# Editing a minibinder against a Methanomassiliicoccus winged helix-turn-helix protein

The target is a winged helix-turn-helix transcriptional regulator from Methanomassiliicoccus, and the sequence used may be a single domain of it.

Target sequence: MKDEEATNVLDIDHVFSILRYLECRSGEEVLASELRAVMPNYGRMMLIVGELEGKGLVEIRTETKPRKRYILSLTERGHVVARKLQALDDLIQSWQ

The binder is a helical minibinder of 77 residues.

Starting binder sequence: SMEEIAEELLEAANDEQTREMIILAYEISMLMPGMPHYFLYMILEIFSENSEDEELRELARELLEEVEEAEEEAEEQ

Structure prediction before any mutation:
Amino acid sequence: MKDEEATNVLDIDHVFSILRYLECRSGEEVLASELRAVMPNYGRMMLIVGELEGKGLVEIRTETKPRKRYILSLTERGHVVARKLQALDDLIQSWQ
Amino acid sequence: SMEEIAEELLEAANDEQTREMIILAYEISMLMPGMPHYFLYMILEIFSENSEDEELRELARELLEEVEEAEEEAEEQ
């Protein structure tokens, strides 16, 4: 049985949820650990975030004090994608 | 190709909301390299199941088969 209750049709591998979370937090410091609210499996979440970085949508900044932490933000292209995904989702919902 | 899929859908579309959905899906696909089929695929599935326009439904079904065949071929490699 698929977990349809937790996902939007546009939310492939939680990509839309991650991009939306970062877009909503634009201008704020977002720790990678905070994405557990979107995707509880941290290891898998970091793999997806890494793919989004490789696609040029997310930037990962590393801090080493007092311990290693990853700070996430959207690139300019990431912001555009997040906003277009939201617009598409709004249209799909109103279209029906 | 994604561009051809979007163009065929736009020729079949009869209203502005349908056209906007196609355009957004295409634009997102172009901005997300490595995932070019997902958003057009999702729009095709929605149209094939829910459009009141019979021509759009049939076109969407045909295009879905093309995308699914491409995915099966990629998995065998």

The site runs along the target's last helix, from Arg77 to Trp95, where leucines, valines and an isoleucine lie among polar side chains such as Lys84. The target's Val9, Leu10, Ile12, Lys55 and Leu57 are also part of it.

Nothing here rests on a binding measurement, as every structure and outcome is a prediction. Each step edits the current lead, initially the starting binder, and is compared with it.

## Step 1: Helices 2 and 3

Met21Leu, Glu27Gly and Met42Thr together are predicted to weaken binding. Leu21 keeps methionine's contacts with the target's Leu91, Ile92 and Trp95 but misses Leu88. Gly27 gives up the salt bridge to target Lys84, and glycine also tends to destabilize helices. Thr42 still meets target Val9. Hydrogen bonds from binder Gln17 and Pro33 disappear too, so no single loss can be blamed.

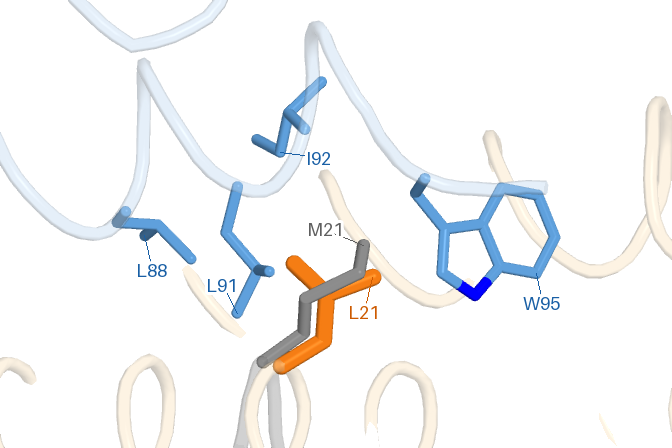
Met21Leu beside target Leu88, Leu91, Ile92 and Trp95, with the old side chain in gray, the new one in orange and target residues in blue. Dashes in these pictures mark polar contacts in a single prediction; a bond that most other predictions lack is treated as absent in the text.

## Step 2: Helix 2 and the following loop

With Leu31Glu and His37Pro, predicted binding is about the same, and the lead stays. Leu31 lies against the target's Arg77, Val81 and Lys84. Glutamate keeps Val81, drops Lys84, and forms a salt bridge and a backbone hydrogen bond with Arg77, plausibly trading nonpolar contact for charge pairing. Neither residue at position 37 engages the target consistently.

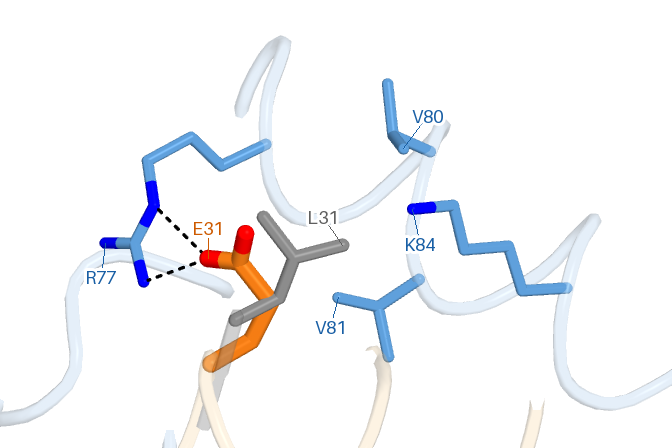
Leu31Glu with target Arg77, Val80, Val81 and Lys84.

## Step 3: Helices 2 and 3

The combination of Met32Lys, Tyr38Val and Phe47Val underperforms badly in silico. The variant cannot be placed reliably, so only the old contacts are informative: Met32 with target Leu57 and Val81, Tyr38 with Ile12, and Phe47 with Trp95. Putting a charge in a nonpolar patch while shrinking two aromatic side chains probably removes too much hydrophobic contact.

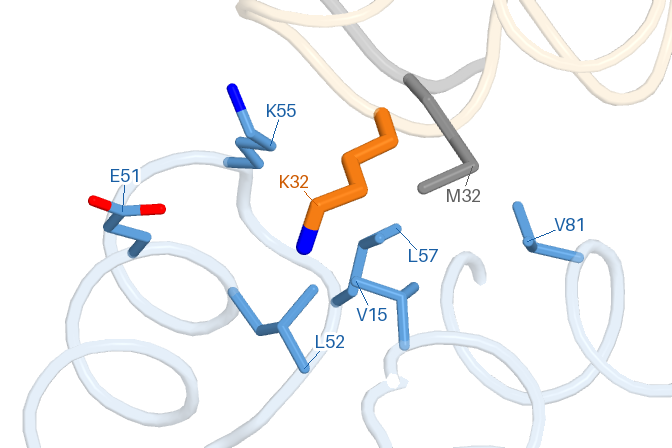
Met32Lys, laid onto the earlier design's pose, near target Lys55, Leu57 and Val81.

## Step 4: Two loops and helix 4

Predicted binding is stronger with Asn14Thr, His37Pro and Arg61Lys, and this variant becomes the current lead. None of these positions holds a lasting target contact before or after, so the effect is presumably indirect, perhaps through loop shape. Binder Leu31 gains a backbone hydrogen bond to target Arg77, and Gly34 takes over from Pro33 in bonding to target Lys55.

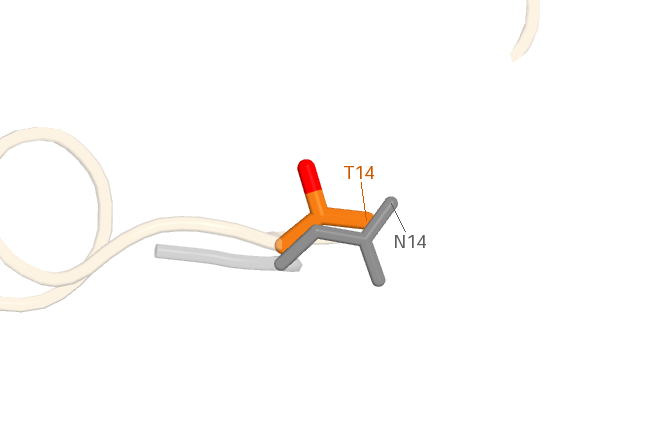
Asn14Thr, with no target residue close enough to be drawn.

## Step 5: Helices 2 and 3

A variant with Ala25Leu and Phe39Val is inferior by the score. Phe39 rests against the target's Ile12 and Leu85, which the shorter valine only grazes, likely leaving a gap. Leu25 loses even alanine's faint touch on target Leu88. The backbone hydrogen bonds gained in step 4 also vanish.

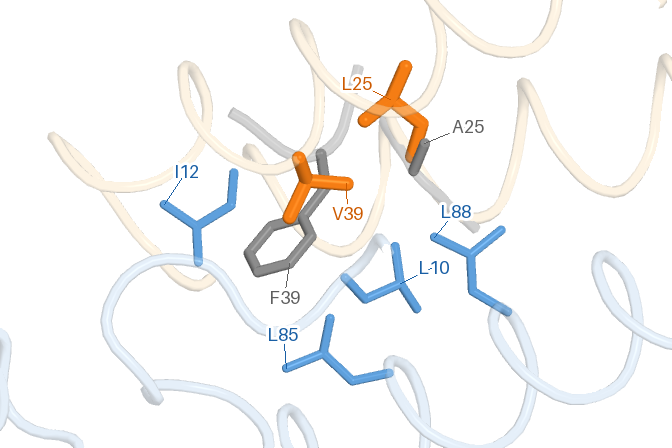
Phe39Val and Ala25Leu with target Leu10, Ile12, Leu85 and Leu88.

## Step 6: Helix 2

Gln17Asn, Thr18Ile and Leu24Phe are predicted to weaken binding greatly. Asn17 stays against target Trp95 but loses glutamine's hydrogen bond to Ser94. Ile18 has no hydroxyl to sustain threonine's bond to Trp95. The bulkier Phe24 keeps target Ala87 and Leu88 but not Lys84. Lost polar contacts and altered fit may both contribute.

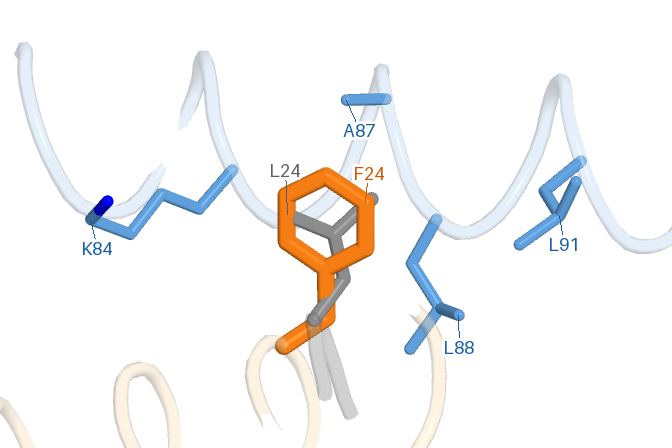
Leu24Phe with target Lys84, Ala87, Leu88 and Leu91.

## Step 7: Helix 2 and the following loop

With Asp15Leu and Pro33Ala, the binder outperforms the current lead in silico and replaces it. Position 15 stays clear of the target. Pro33 only brushes the target's Lys55 and Arg77, whereas Ala33, free of proline's ring, makes a backbone hydrogen bond to Lys55.

The pose also shifts. Binder Leu9 reaches target Ile92 and Trp95 as Met21 leaves them, Met35 meets target Glu51, and Gln17 loses its bond to Ser94. The gain may come from this reseating, which neither edit can claim alone.

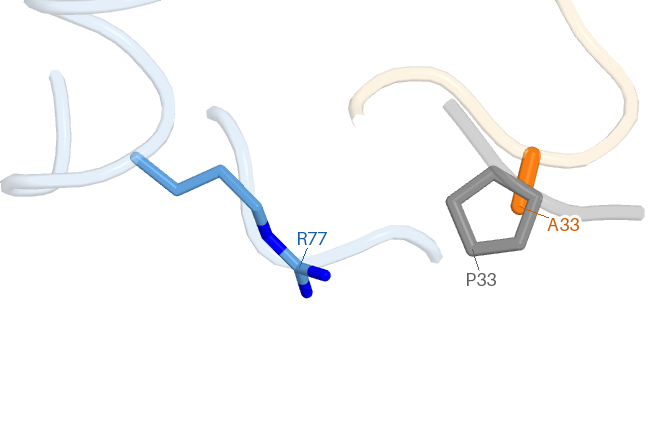
Pro33Ala near target Arg77.

## Step 8: Helices 1 and 2

Glu8Arg, Tyr26Arg and Met32Leu make predicted binding much weaker. Neither arginine finds a lasting partner on the target, nor did the residues they replace. Leu32 keeps target Val81 but loses Leu57, perhaps lacking methionine's reach. The pose moves, undoing part of step 7: binder Met21 returns to target Ile92 and Trp95, and Leu9 lets go of both.

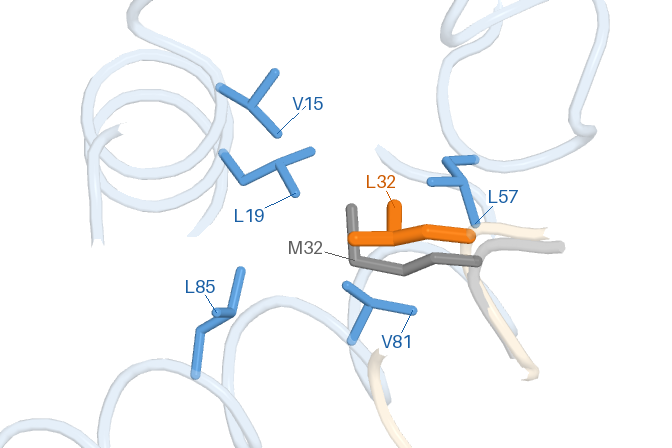
Met32Leu with target Val15, Leu19, Leu57, Val81 and Leu85.

## Step 9: Helix 2

The set Glu20Arg, Leu24Met and Ile28Arg is far inferior by the score, and yields no dependable complex. In the current lead, Glu20 touches target Leu91, Leu24 covers Lys84, Ala87 and Leu88, and Ile28 sits against Lys84, Leu85 and Leu88. Arg28 is the likeliest problem, since it would bring positive charge among leucines and next to a lysine, but it is not tested alone.

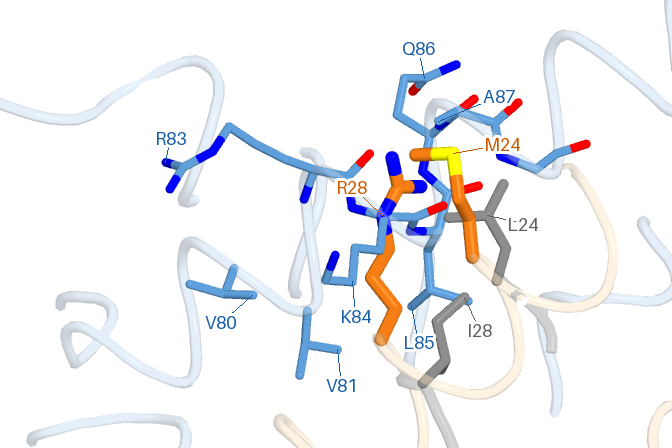
Leu24Met and Ile28Arg, laid onto the earlier design's pose, near target Lys84, Leu85, Ala87 and Leu88.

## Step 10: Helix 2 and the preceding loop

Predicted binding is far weaker after Thr14Leu and Leu31Gln, and the binder's placement becomes uncertain. Thr14 has no regular target contact, though it may shape its loop. Glutamine would reduce Leu31's nonpolar contact with target Arg77, Val81 and Lys84 without offering the salt bridge seen in step 2. Either edit could be responsible.

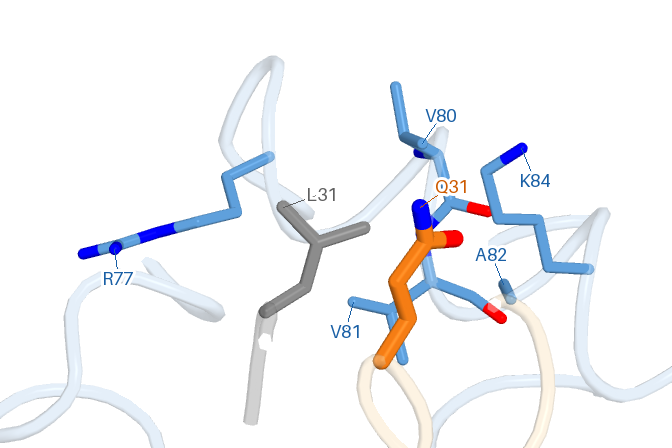
Leu31Gln, laid onto the earlier design's pose, near target Arg77, Val81 and Lys84.

## Step 11: Helices 1 and 3

Paired, Glu8Arg and Tyr41Ile underperform by a wide margin in silico. Neither position engages the target steadily in either design, so the contacts do not explain the result. An effect on the binder's own fold is possible.

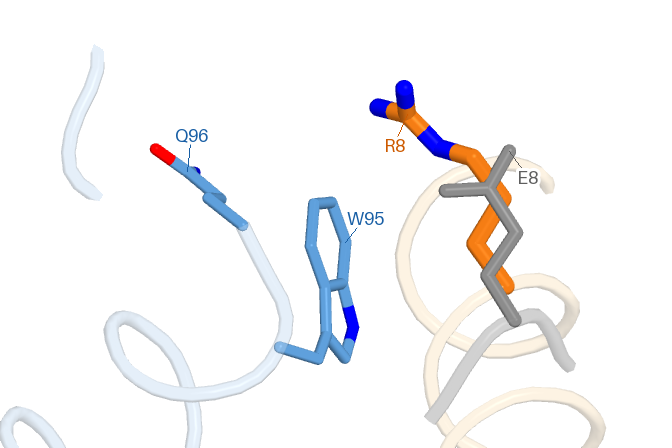
Glu8Arg near target Trp95 and Gln96.

## Step 12: Helix 1 and the loop after helix 2

Leu9Val and Pro36Gly are predicted to strengthen binding, and both carry forward into a new lead. The binder's smaller Val9 keeps target Trp95 and releases Ile92. Position 36 remains off the target, but glycine should loosen the loop. Binder Gln17 gains target Leu91 and Met21 regains Trp95, while Ile28 loses Leu88. The binder may settle better around the end of the target helix.

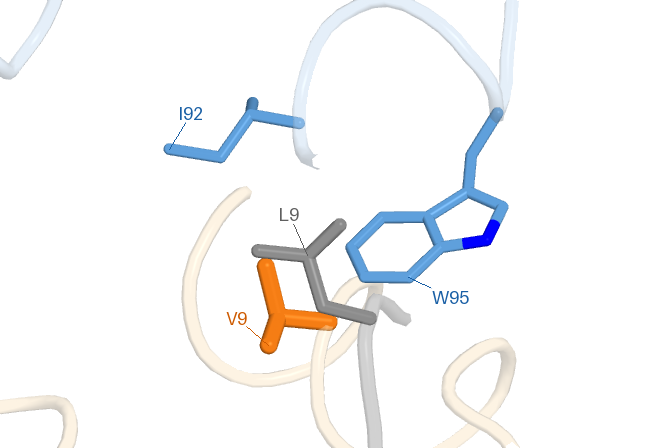
Leu9Val with target Ile92 and Trp95.

## Step 13: Helix 2

Combining Gln17Ser with Leu31Glu leaves predicted binding much weaker. Gln17 lies along target Leu91 and Trp95, which the short serine hardly reaches. Glu31 pairs with target Arg77 as before. The pose shifts, and binder Val9, Ala12 and Ala13 all lose Trp95. Because Glu31 is tolerated in step 2, suspicion falls mainly on the serine.

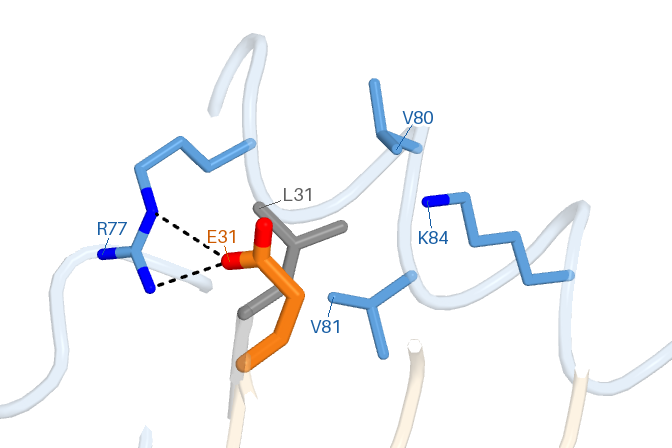
Leu31Glu with target Arg77, Val80, Val81 and Lys84.

## Step 14: Helices 1 and 2

Glu8Arg with Leu31Glu performs about as well as the current lead in silico and is not kept. Arg8 now hydrogen bonds to target Gln96. Glu31 again exchanges contact with target Lys84 for bonds to Arg77, while binder Met32 loses target Leu57 and Gln17 loses Trp95. Neither edit is always harmful, then, which points toward the partner edits or the surrounding design in steps 8, 11 and 13.

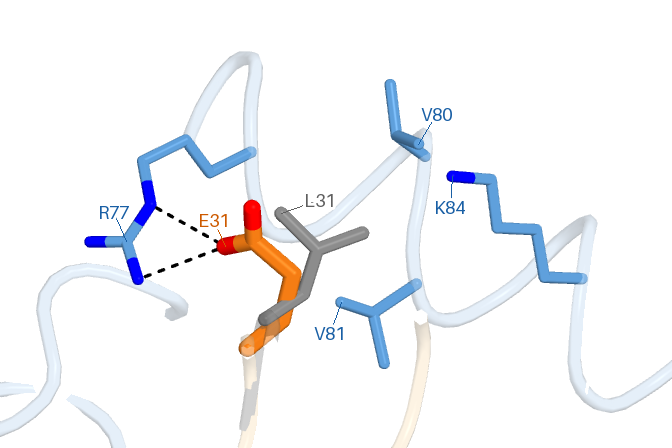
Leu31Glu beside target Arg77, Val80, Val81 and Lys84.

## Step 15: Helix 1

Met2Tyr and Val9Leu leave predicted binding essentially unchanged, so the lead holds. Tyr2 rests against target Val9, which methionine only skims. Binder Leu9 recovers target Ile92 alongside Trp95, while Gln17 loses Leu91. Either aliphatic residue seems workable at position 9, hinting that Gly36 matters in step 12, although Tyr2 confounds the comparison.

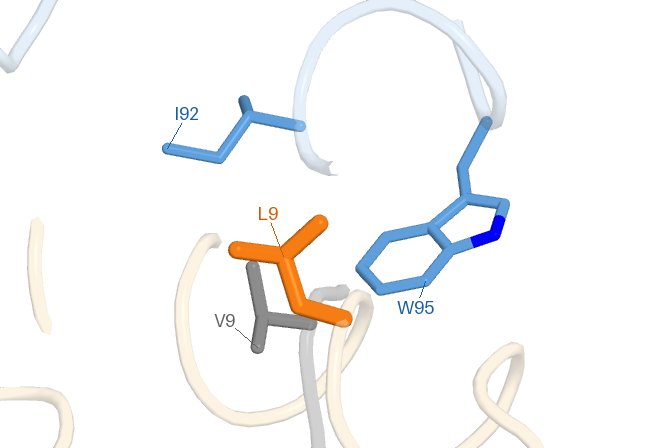
Val9Leu with target Ile92 and Trp95.

## Step 16: Helix 2 and the following loop

Together, Leu24Lys, Ile28Phe and Met35Val are far inferior by the score, with no trustworthy docking arrangement. Lys24 would put a positive charge where leucine meets target Lys84, Ala87 and Leu88. Phe28 might crowd the space isoleucine fills by Lys84 and Leu85. Val35 is probably too short to span target Glu51, Leu52 and Lys55 as methionine does.

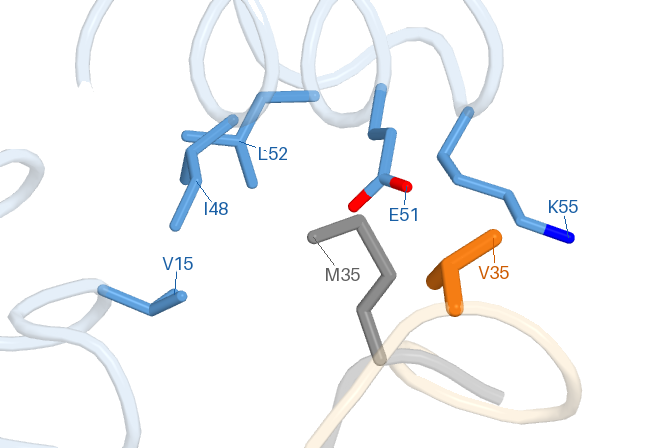
Met35Val, laid onto the earlier design's pose, near target Ile48, Glu51, Leu52 and Lys55.

## Step 17: Helices 1 and 3

Val9Ile, Phe39Ile and Leu40Met are predicted to weaken binding sharply. Binder Ile9 adds target Ile92 to its Trp95 contact, and Met40 meets Leu88 more fully than leucine does. Phe39, however, now bridges target Val9 and Ile92, and isoleucine there retains only Val9. As in step 5, losing the ring is a plausible cause, though not an isolated one.

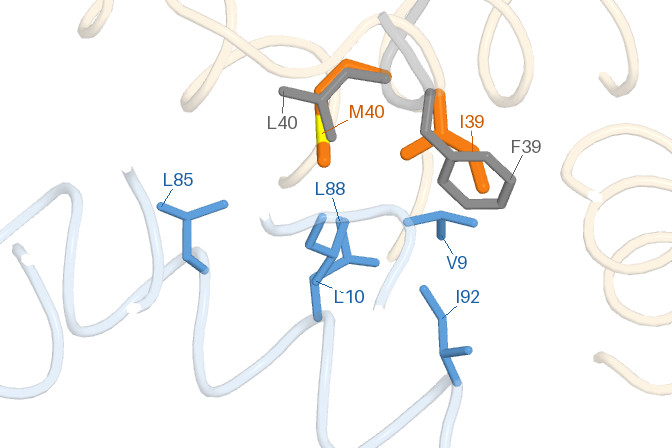
Phe39Ile and Leu40Met with target Val9, Leu10, Leu85, Leu88 and Ile92.

## Step 18: Helices 1, 2 and 4

Predicted binding hardly moves with Ala12Val, Glu20Met and Glu76Gln, and none is adopted. Val12 touches target Trp95 just as alanine does, Met20 preserves glutamate's contact with target Leu91, and position 76 is away from the interface. More hydrophobic side chains here appear to find no new partners.

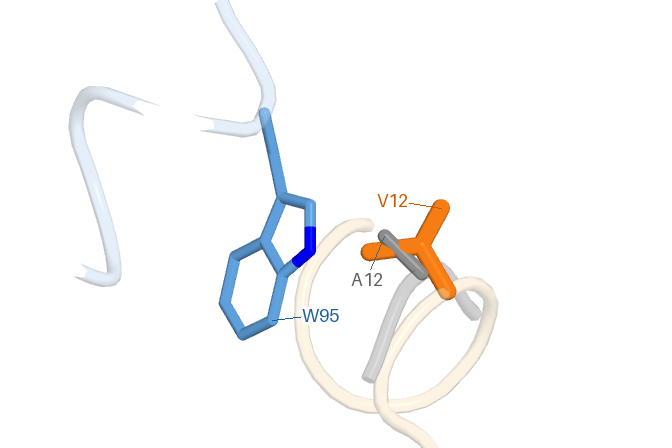
Ala12Val beside target Trp95.

## Step 19: Helices 1 and 2

The variant with Ile5Ser and Leu31Met underperforms in silico. The small, polar Ser5 gives up isoleucine's contact with target Val9. Met31 keeps all of leucine's partners, adds target Val80 and makes a backbone hydrogen bond to Arg77. The loss at position 5 is therefore the more likely cause.

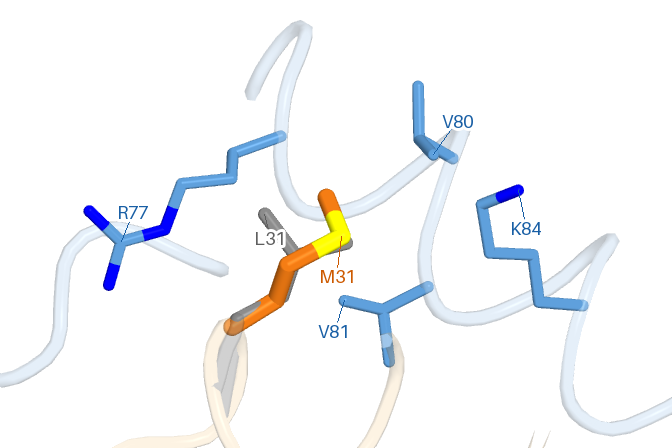
Leu31Met with target Arg77, Val80, Val81 and Lys84.

## The final design

The best design overall comes from step 12. It carries Leu9Val, Asn14Thr, Asp15Leu, Pro33Ala, Pro36Gly, His37Pro and Arg61Lys. Its predicted binding is far stronger than the starting binder's, and its interface is modelled with confidence.

Final binder sequence: SMEEIAEEVLEAATLEQTREMIILAYEISMLMAGMGPYFLYMILEIFSENSEDEELRELAKELLEEVEEAEEEAEEQ

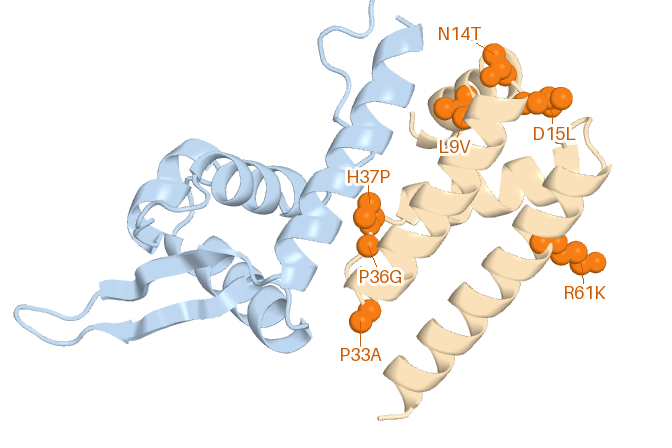
The final complex, with the target in pale blue, the binder in pale orange and side chains that differ from the start as orange spheres.

## What this target wants from a binder

The predictions favor a mostly nonpolar face along the target's last helix, with the caveat that every edit is tested in combination. Binder Leu24 and Ile28 supply medium-sized aliphatic side chains around target Lys84 to Leu88, and Glu27 pairs with Lys84. Target Trp95 is surrounded by binder Val9, Ala12, Ala13, Gln17 and Met21, with glutamine favored over shorter residues at position 17. Near target Val9, the favored choices are a hydrophobic residue at binder position 5 and an aromatic ring at 39.

At the other end, the models favor long, flexible methionines at binder positions 32 and 35, reaching target Leu57 and Leu52 respectively, and a backbone hydrogen bond from that loop to Lys55. Position 31 accepts leucine, or a glutamate paired with target Arg77.

The predictions argue against positive charge at binder positions 24, 28 and 32, extra bulk at 24 and 28, and smaller side chains at 5, 17 and 39. Every improvement includes an edit in a loop, which suggests preserving the hydrophobic contacts and adjusting the loops that position them.